Mutating a minibinder against an MBL fold metallo-hydrolase

The target is an MBL fold metallo-hydrolase from Fournierella, or possibly one domain of it.

Target sequence: MMDALACVDLVRHGMVRFRVPGGPVVYVDPFQLQKAPHDADLIVVTHSHSDHFSPDDLRKAAGPDTCFAVTAPVADWLTGELGVNPAYISLLTPAAPDLVFECGAALTPLPAENKNHPLGFGFGALLEMGGFTYYVAGDTDVLADVACDVLFVPCDGQYNMLHFMDQVPAQLAAMDHKPGVVVPYHYAGYMEGSDENGPRLAEKLKELGYNVRLLCRP

Starting binder sequence: GEDEPDIDKLLEKIRERARERGGDKIPTEELKEVVREVLRENGAEKFKLKPKYQRNKEGEIIILSLVKQ

Predicted complex (target, then binder):
Amino acid sequence: MMDALACVDLVRHGMVRFRVPGGPVVYVDPFQLQKAPHDADLIVVTHSHSDHFSPDDLRKAAGPDTCFAVTAPVADWLTGELGVNPAYISLLTPAAPDLVFECGAALTPLPAENKNHPLGFGFGALLEMGGFTYYVAGDTDVLADVACDVLFVPCDGQYNMLHFMDQVPAQLAAMDHKPGVVVPYHYAGYMEGSDENGPRLAEKLKELGYNVRLLCRP
Amino acid sequence: GEDEPDIDKLLEKIRERARERGGDKIPTEELKEVVREVLRENGAEKFKLKPKYQRNKEGEIIILSLVKQ
């Protein structure tokens, strides 16, 4: 059985790192990396808040041929401060076209919005790679109804999904396209007081018949 | 100047020839050949340039640039 989660190497806060066997290394919103592997083929930065746009962590993940899929403020920093050639930077909004990167990853930007993240400030990322699809929702209270093998859903209960125990199940129930596996993230650690949010949401969703995995680390 | 390539002019020529050779969905190997031909014809091989490109899921090139190798 192929396992869509096999390449999901690290989940911390809003960061997800993928290491696809024989394929790309992809980071979404690198944050609080302990090492500097400089191994990214693709770095996605969903919006410019400091817990998703971390200059120190971008320097740790970026290698010489890394491509970036980012919002405008992050692109400005990449060119101005890190000296990245604009040819390696894709400027994304929720309305931007889908992209296929040379590393083999495809990215479809999706809406991401709530009170703290006005529509257009950031985006959700639907990644296709390694034969699977990964929906990294980003900072949002609204989930797009898209087919995916793995959904990463924020549940900090402070800035995203204030009522995650009601909002997430309700939105999943309304979807025509149910996710194959749900991974709660953007809780614990940096989000003080939220250590139990992922486990609580997972218990509820499992009772409702969803597959859920707890991968997020403090 | 002669010390720096005119990237925009080279790209304009590459886009025109790529369009003629295979349109918006030109295969990657044909695109690379077009790039090599245009660079050679314009004396730009000395700049060690390679194409950098992105496609959409329909296979259309939506971004094309030249970068140093």

All structures and effects on binding described here are computed predictions, not laboratory measurements.

The first mutant carries R55I, in the binder's first strand, where R55 forms a backbone-to-backbone hydrogen bond with target V100. Once R55I is introduced, the predicted interaction weakens sharply. The mutant cannot be placed reliably on the target. Isoleucine has the same backbone groups, so the contact does not explain the loss, though branching close to the backbone may be awkward here. The starting design remains the parent sequence, the best so far and the basis for the next mutant.

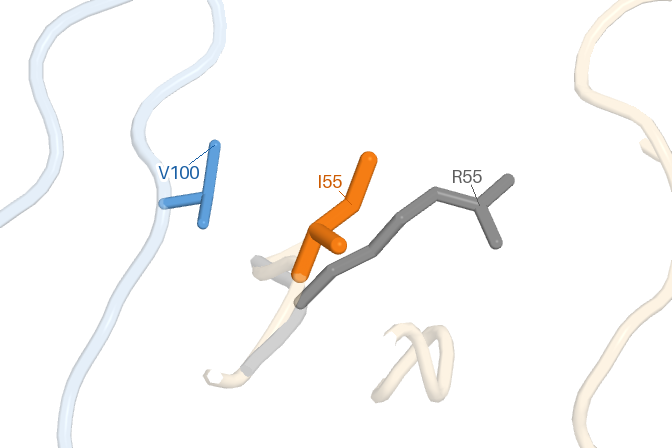
R55I near target V100, with the old side chain in gray, the new one in orange and the target in blue. Dashes in these pictures mark polar contacts in a single prediction; the text goes by what most predictions agree on, which may be fewer bonds.

R55A trims the same residue, opposite target V100, to a methyl group. If the binder is given R55A, it is predicted to bind worse than the parent sequence. Its placement is again uncertain, and it is set aside. Side-chain length may matter even where the contact runs through the backbone.

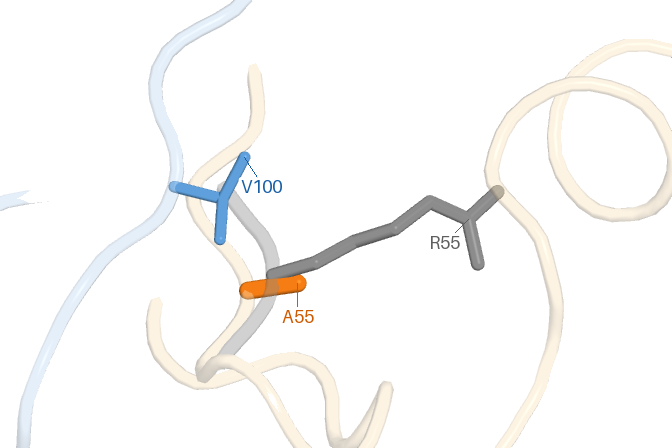
R55A beside target V100.

In the binder's second strand, S65E replaces a serine that rests against target A87. The thing to know about S65E is that it is predicted to weaken the interaction. No dependable complex emerges, perhaps because a longer, charged side chain fits poorly against a small nonpolar one. Serine stays.

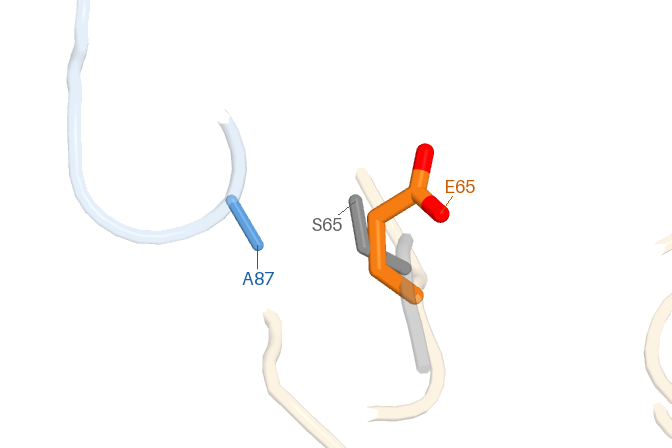
S65E beside target A87.

K57H alters a binder loop. K57 lies against target D98, shares a backbone hydrogen bond with it, and forms a salt bridge with target E128. After K57H, the binder is expected to show a large loss in affinity relative to the parent sequence. The bound arrangement is unresolved, and lysine is retained. Histidine, shorter and mostly neutral, probably serves these two acidic residues poorly.

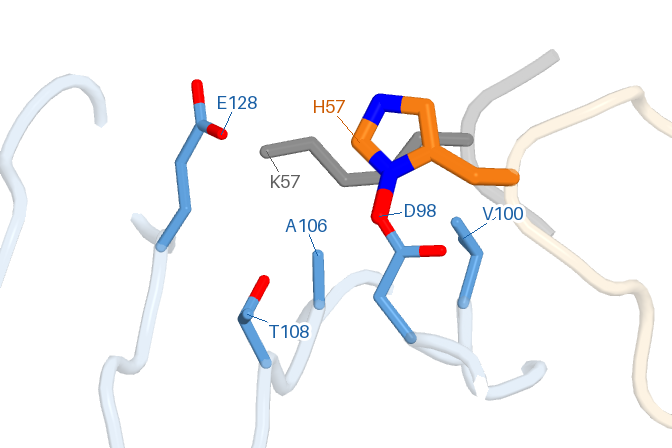
K57H among target D98, V100, A106, T108 and E128.

K52R changes a first-strand lysine that touches target A87, Y88 and E102 and pairs with the charge of E102. Once K52R is introduced, the modelled interaction weakens. The mutant has no trustworthy binding geometry and is dropped. Since the charge is preserved, the likely difficulty is fitting arginine's broad, flat tip.

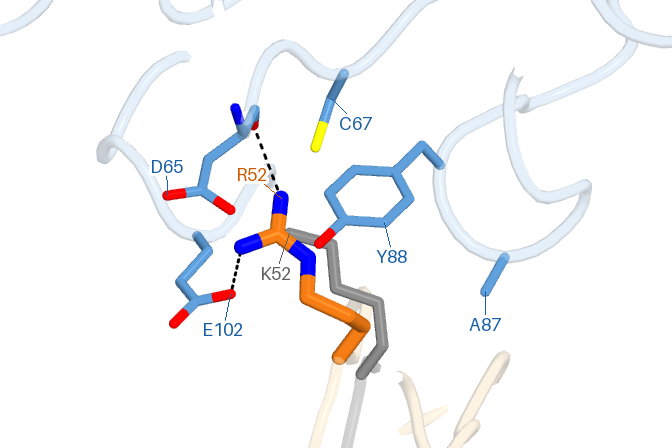
K52R with target D65, C67, A87, Y88 and E102.

V67L enlarges a second-strand valine that sits against target Y88. Given V67L, the binder is predicted to bind far worse. No clear contacts can be assigned, and valine stays. Both residues are hydrophobic, so leucine's greater reach or weaker preference for strands may be responsible.

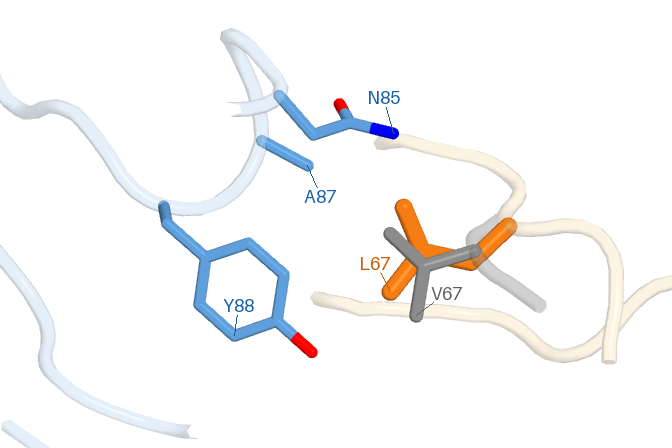
V67L near target N85, A87 and Y88.

The next mutant combines I7E, in the binder's first helix, with I63R, in its second strand. Neither isoleucine touches the target consistently. The thing to know about this pair is that it strengthens the predicted interaction. E7 makes no lasting contact either, but R63 hydrogen bonds to the backbone of target P86 and I89. Binder N56 now meets target D98, and binder K57 meets target V100 and A106, while binder Y53 and Q54 lose contact with target E102 and F101, respectively. Arginine is a good donor to backbone carbonyls, which plausibly explains the gain, but neither mutation is tested alone. Both enter the parent sequence.

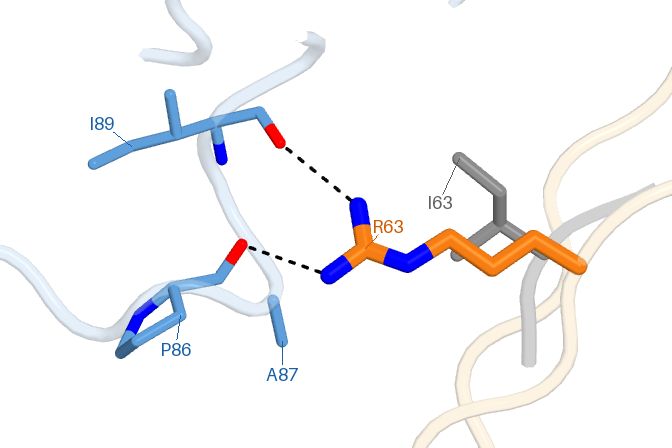
I63R with target P86, A87 and I89.

K57N returns to the loop lysine, which now touches target D98, V100 and A106 while keeping its salt bridge to target E128. After K57N, computed affinity falls far below that of the new parent sequence. The mutant finds no convincing position and is discarded. A short, neutral amide presumably replaces neither lysine's charge nor its reach.

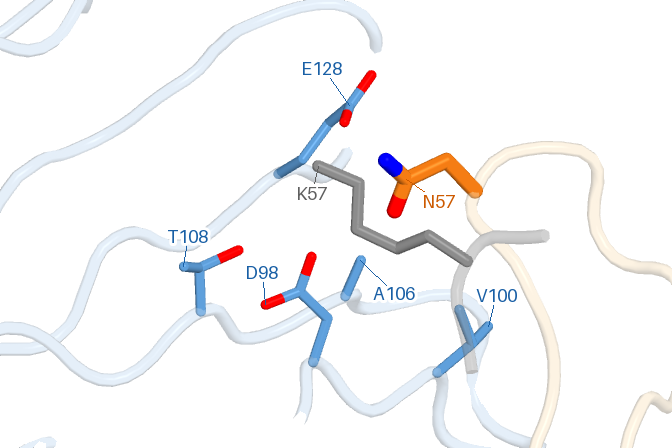
K57N among target D98, V100, A106, T108 and E128.

K57E reverses the charge of that same lysine beside target D98 and E128. Once K57E is introduced, the predicted interaction becomes much weaker. The complex is too uncertain to inspect, but repulsion between carboxylates would add to the missing salt bridge. The parent sequence keeps K57.

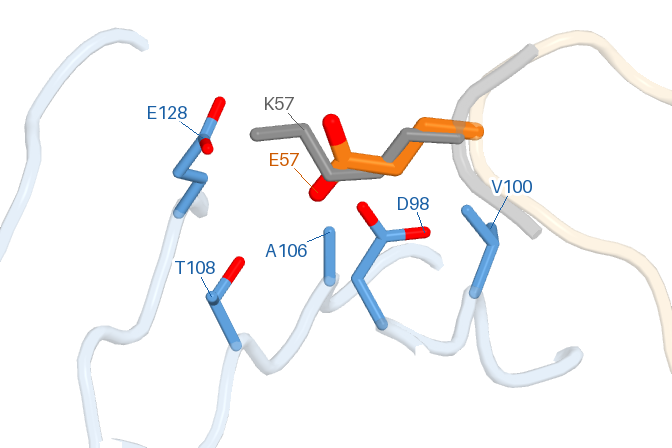
K57E overlaid on the parent complex, with target D98, V100, A106, T108 and E128.

Q54N shortens a first-strand glutamine that hydrogen bonds to target S90 and leans on target L99. If the binder is given Q54N, it is expected to bind far worse. No reliable bound structure results, and the mutation is not kept. Asparagine is a poorer strand former and offers L99 less nonpolar surface, and either could contribute.

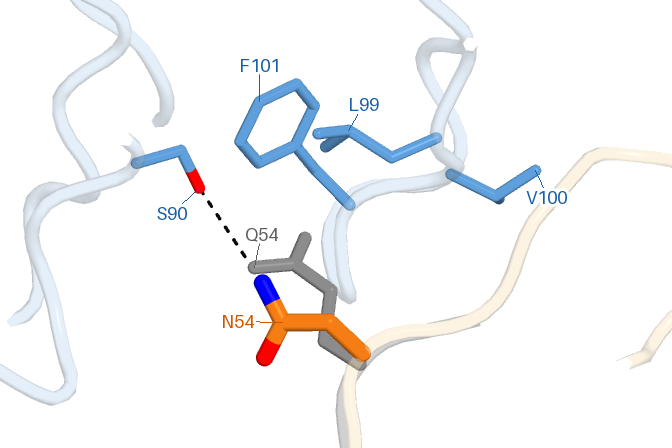
Q54N near target S90, L99, V100 and F101.

R55L puts leucine in place of the arginine whose backbone pairs with target V100. The thing to know about R55L is that it leaves predicted binding about the same. The backbone bond survives, binder K52 and Y53 regain contacts with target E102, and binder S65 leaves target A87. Positive charge thus seems dispensable here. Leucine, like arginine, extends outward without branching at its first carbon, which may distinguish it from isoleucine and alanine, although those were tried in an earlier parent sequence. R55 is retained.

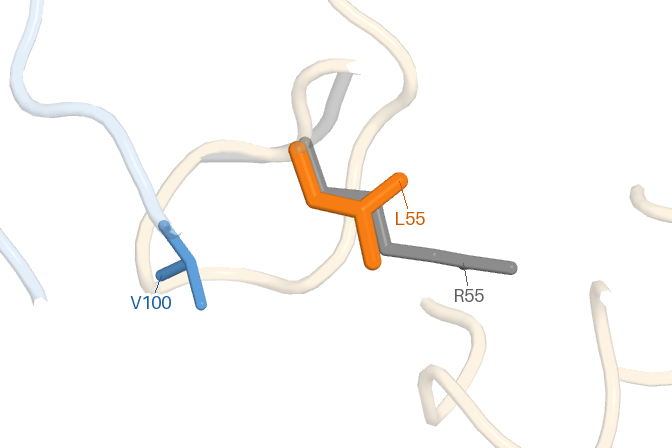
R55L beside target V100.

I62Q substitutes a polar side chain for a second-strand isoleucine lying against target P97 and L99. After I62Q, the binder shows a large predicted gain in affinity over the parent sequence. Q62 itself holds no steady contact. Elsewhere, binder K50 gains a salt bridge to target D65, and target E102 gains packing from binder K52 and a backbone hydrogen bond from binder Y53. Binder N56 and S65 part from target D98 and A87, respectively. The local contacts do not explain the gain, but the first strand may settle into a better position. I62Q is carried forward.

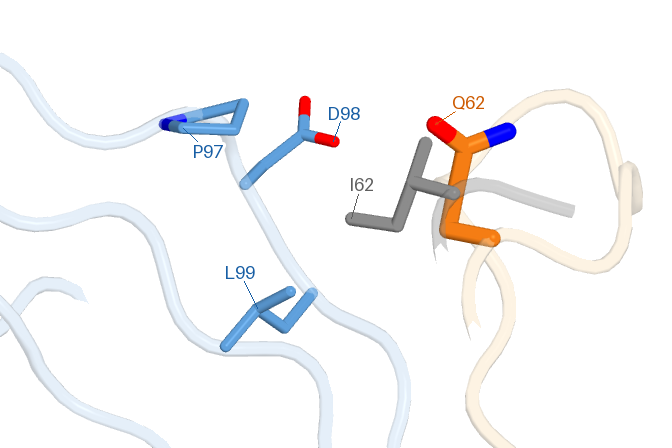
I62Q near target P97, D98 and L99.

Q54V replaces the glutamine that bonds to target S90 and touches target L99. Once Q54V is introduced, the modelled interaction strengthens. V54 still rests on L99, and binder R63 takes over hydrogen bonding to S90. R63 also trades its bond to the backbone of target P86 for one to that of A87, against which it no longer packs. Valine favors strands and suits a leucine neighbor, so the contrast with asparagine suggests that these properties matter more than an amide. Q54V joins the parent sequence.

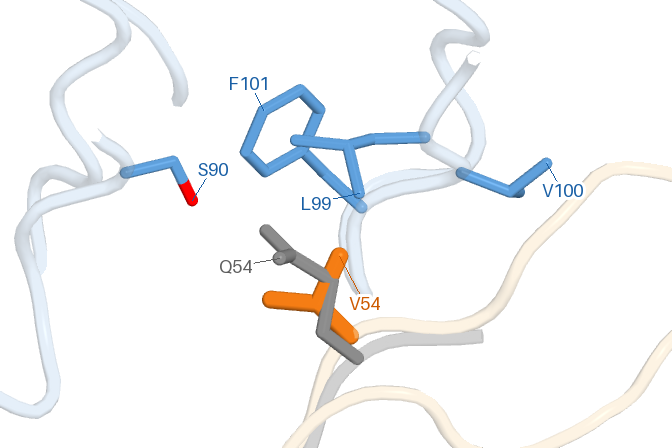
Q54V near target S90, L99, V100 and F101.

K52R and K57D are next made together. Binder K52 contacts target A87, Y88 and E102, while binder K57 now touches target D98, hydrogen bonds to T108 and pairs with E128. Given both mutations, the binder is predicted to bind far worse. Its position on the target is undefined, and both lysines stay. The two effects cannot be separated, though the result agrees with the earlier single mutants at both sites.

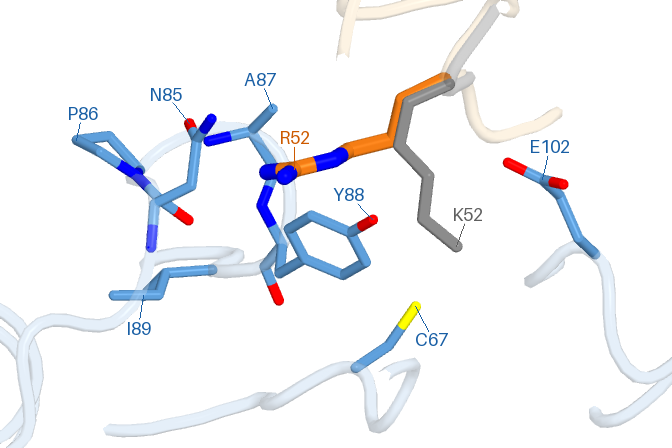
K52R overlaid on the parent complex, with nearby target residues including A87, Y88 and E102.

Q62Y places an aromatic ring where the binder's glutamine only grazes target L99. The thing to know about Q62Y is that it leaves the predicted interaction essentially unchanged. Y62 restores contact with target P97 and L99, so covering this patch seems neither necessary nor harmful in itself. Isoleucine's disadvantage may instead lie in its branched shape. The parent sequence keeps Q62.

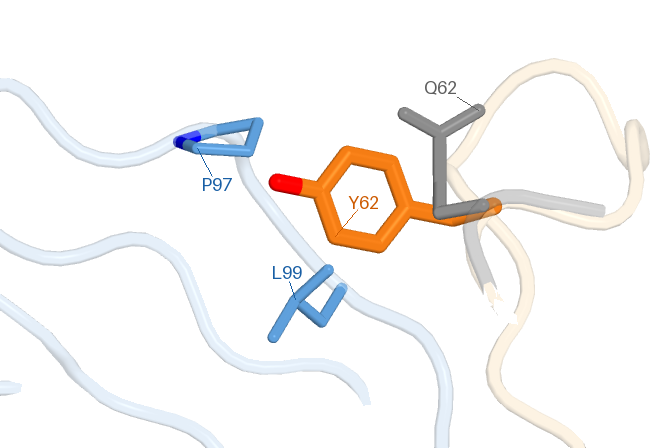
Q62Y beside target P97 and L99.

The best design overall carries I7E, Q54V, I62Q and I63R. It is predicted to bind far better than the starting binder, through a confidently modelled interface.

Final binder sequence: GEDEPDEDKLLEKIRERARERGGDKIPTEELKEVVREVLRENGAEKFKLKPKYVRNKEGEIQRLSLVKQ

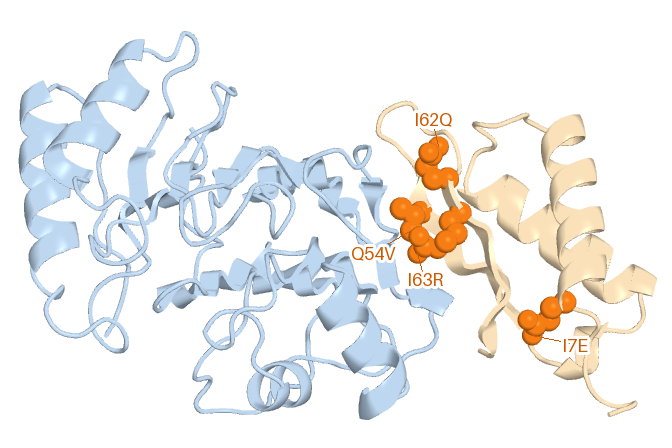
The final complex, with the target in pale blue, the binder in pale orange and the side chains that differ from the start as orange spheres.

Against this target, the predictions favor a binder strand held by backbone hydrogen bonds from Y53 and R55 to target E102 and V100, with lysines placed to meet acidic residues. Binder K50 pairs with target D65, K52 with target E102, and K57 with target E128. They also favor compact valines at binder positions 54 and 67, against target L99 and Y88. Arginine at binder position 63, tested only alongside I7E, supplies hydrogen bonds to target S90 and the backbone of A87 and I89. Binder position 55 accepts arginine or leucine, and position 62 does better with glutamine or tyrosine than with isoleucine.

On the binder, the predictions disfavor removing the positive charge at 57, placing isoleucine or alanine at 55, and placing glutamate at 65. They also warn against assuming that similar residues are interchangeable, since K52R, Q54N and V67L each preserve the side chain's chemistry yet weaken predicted binding.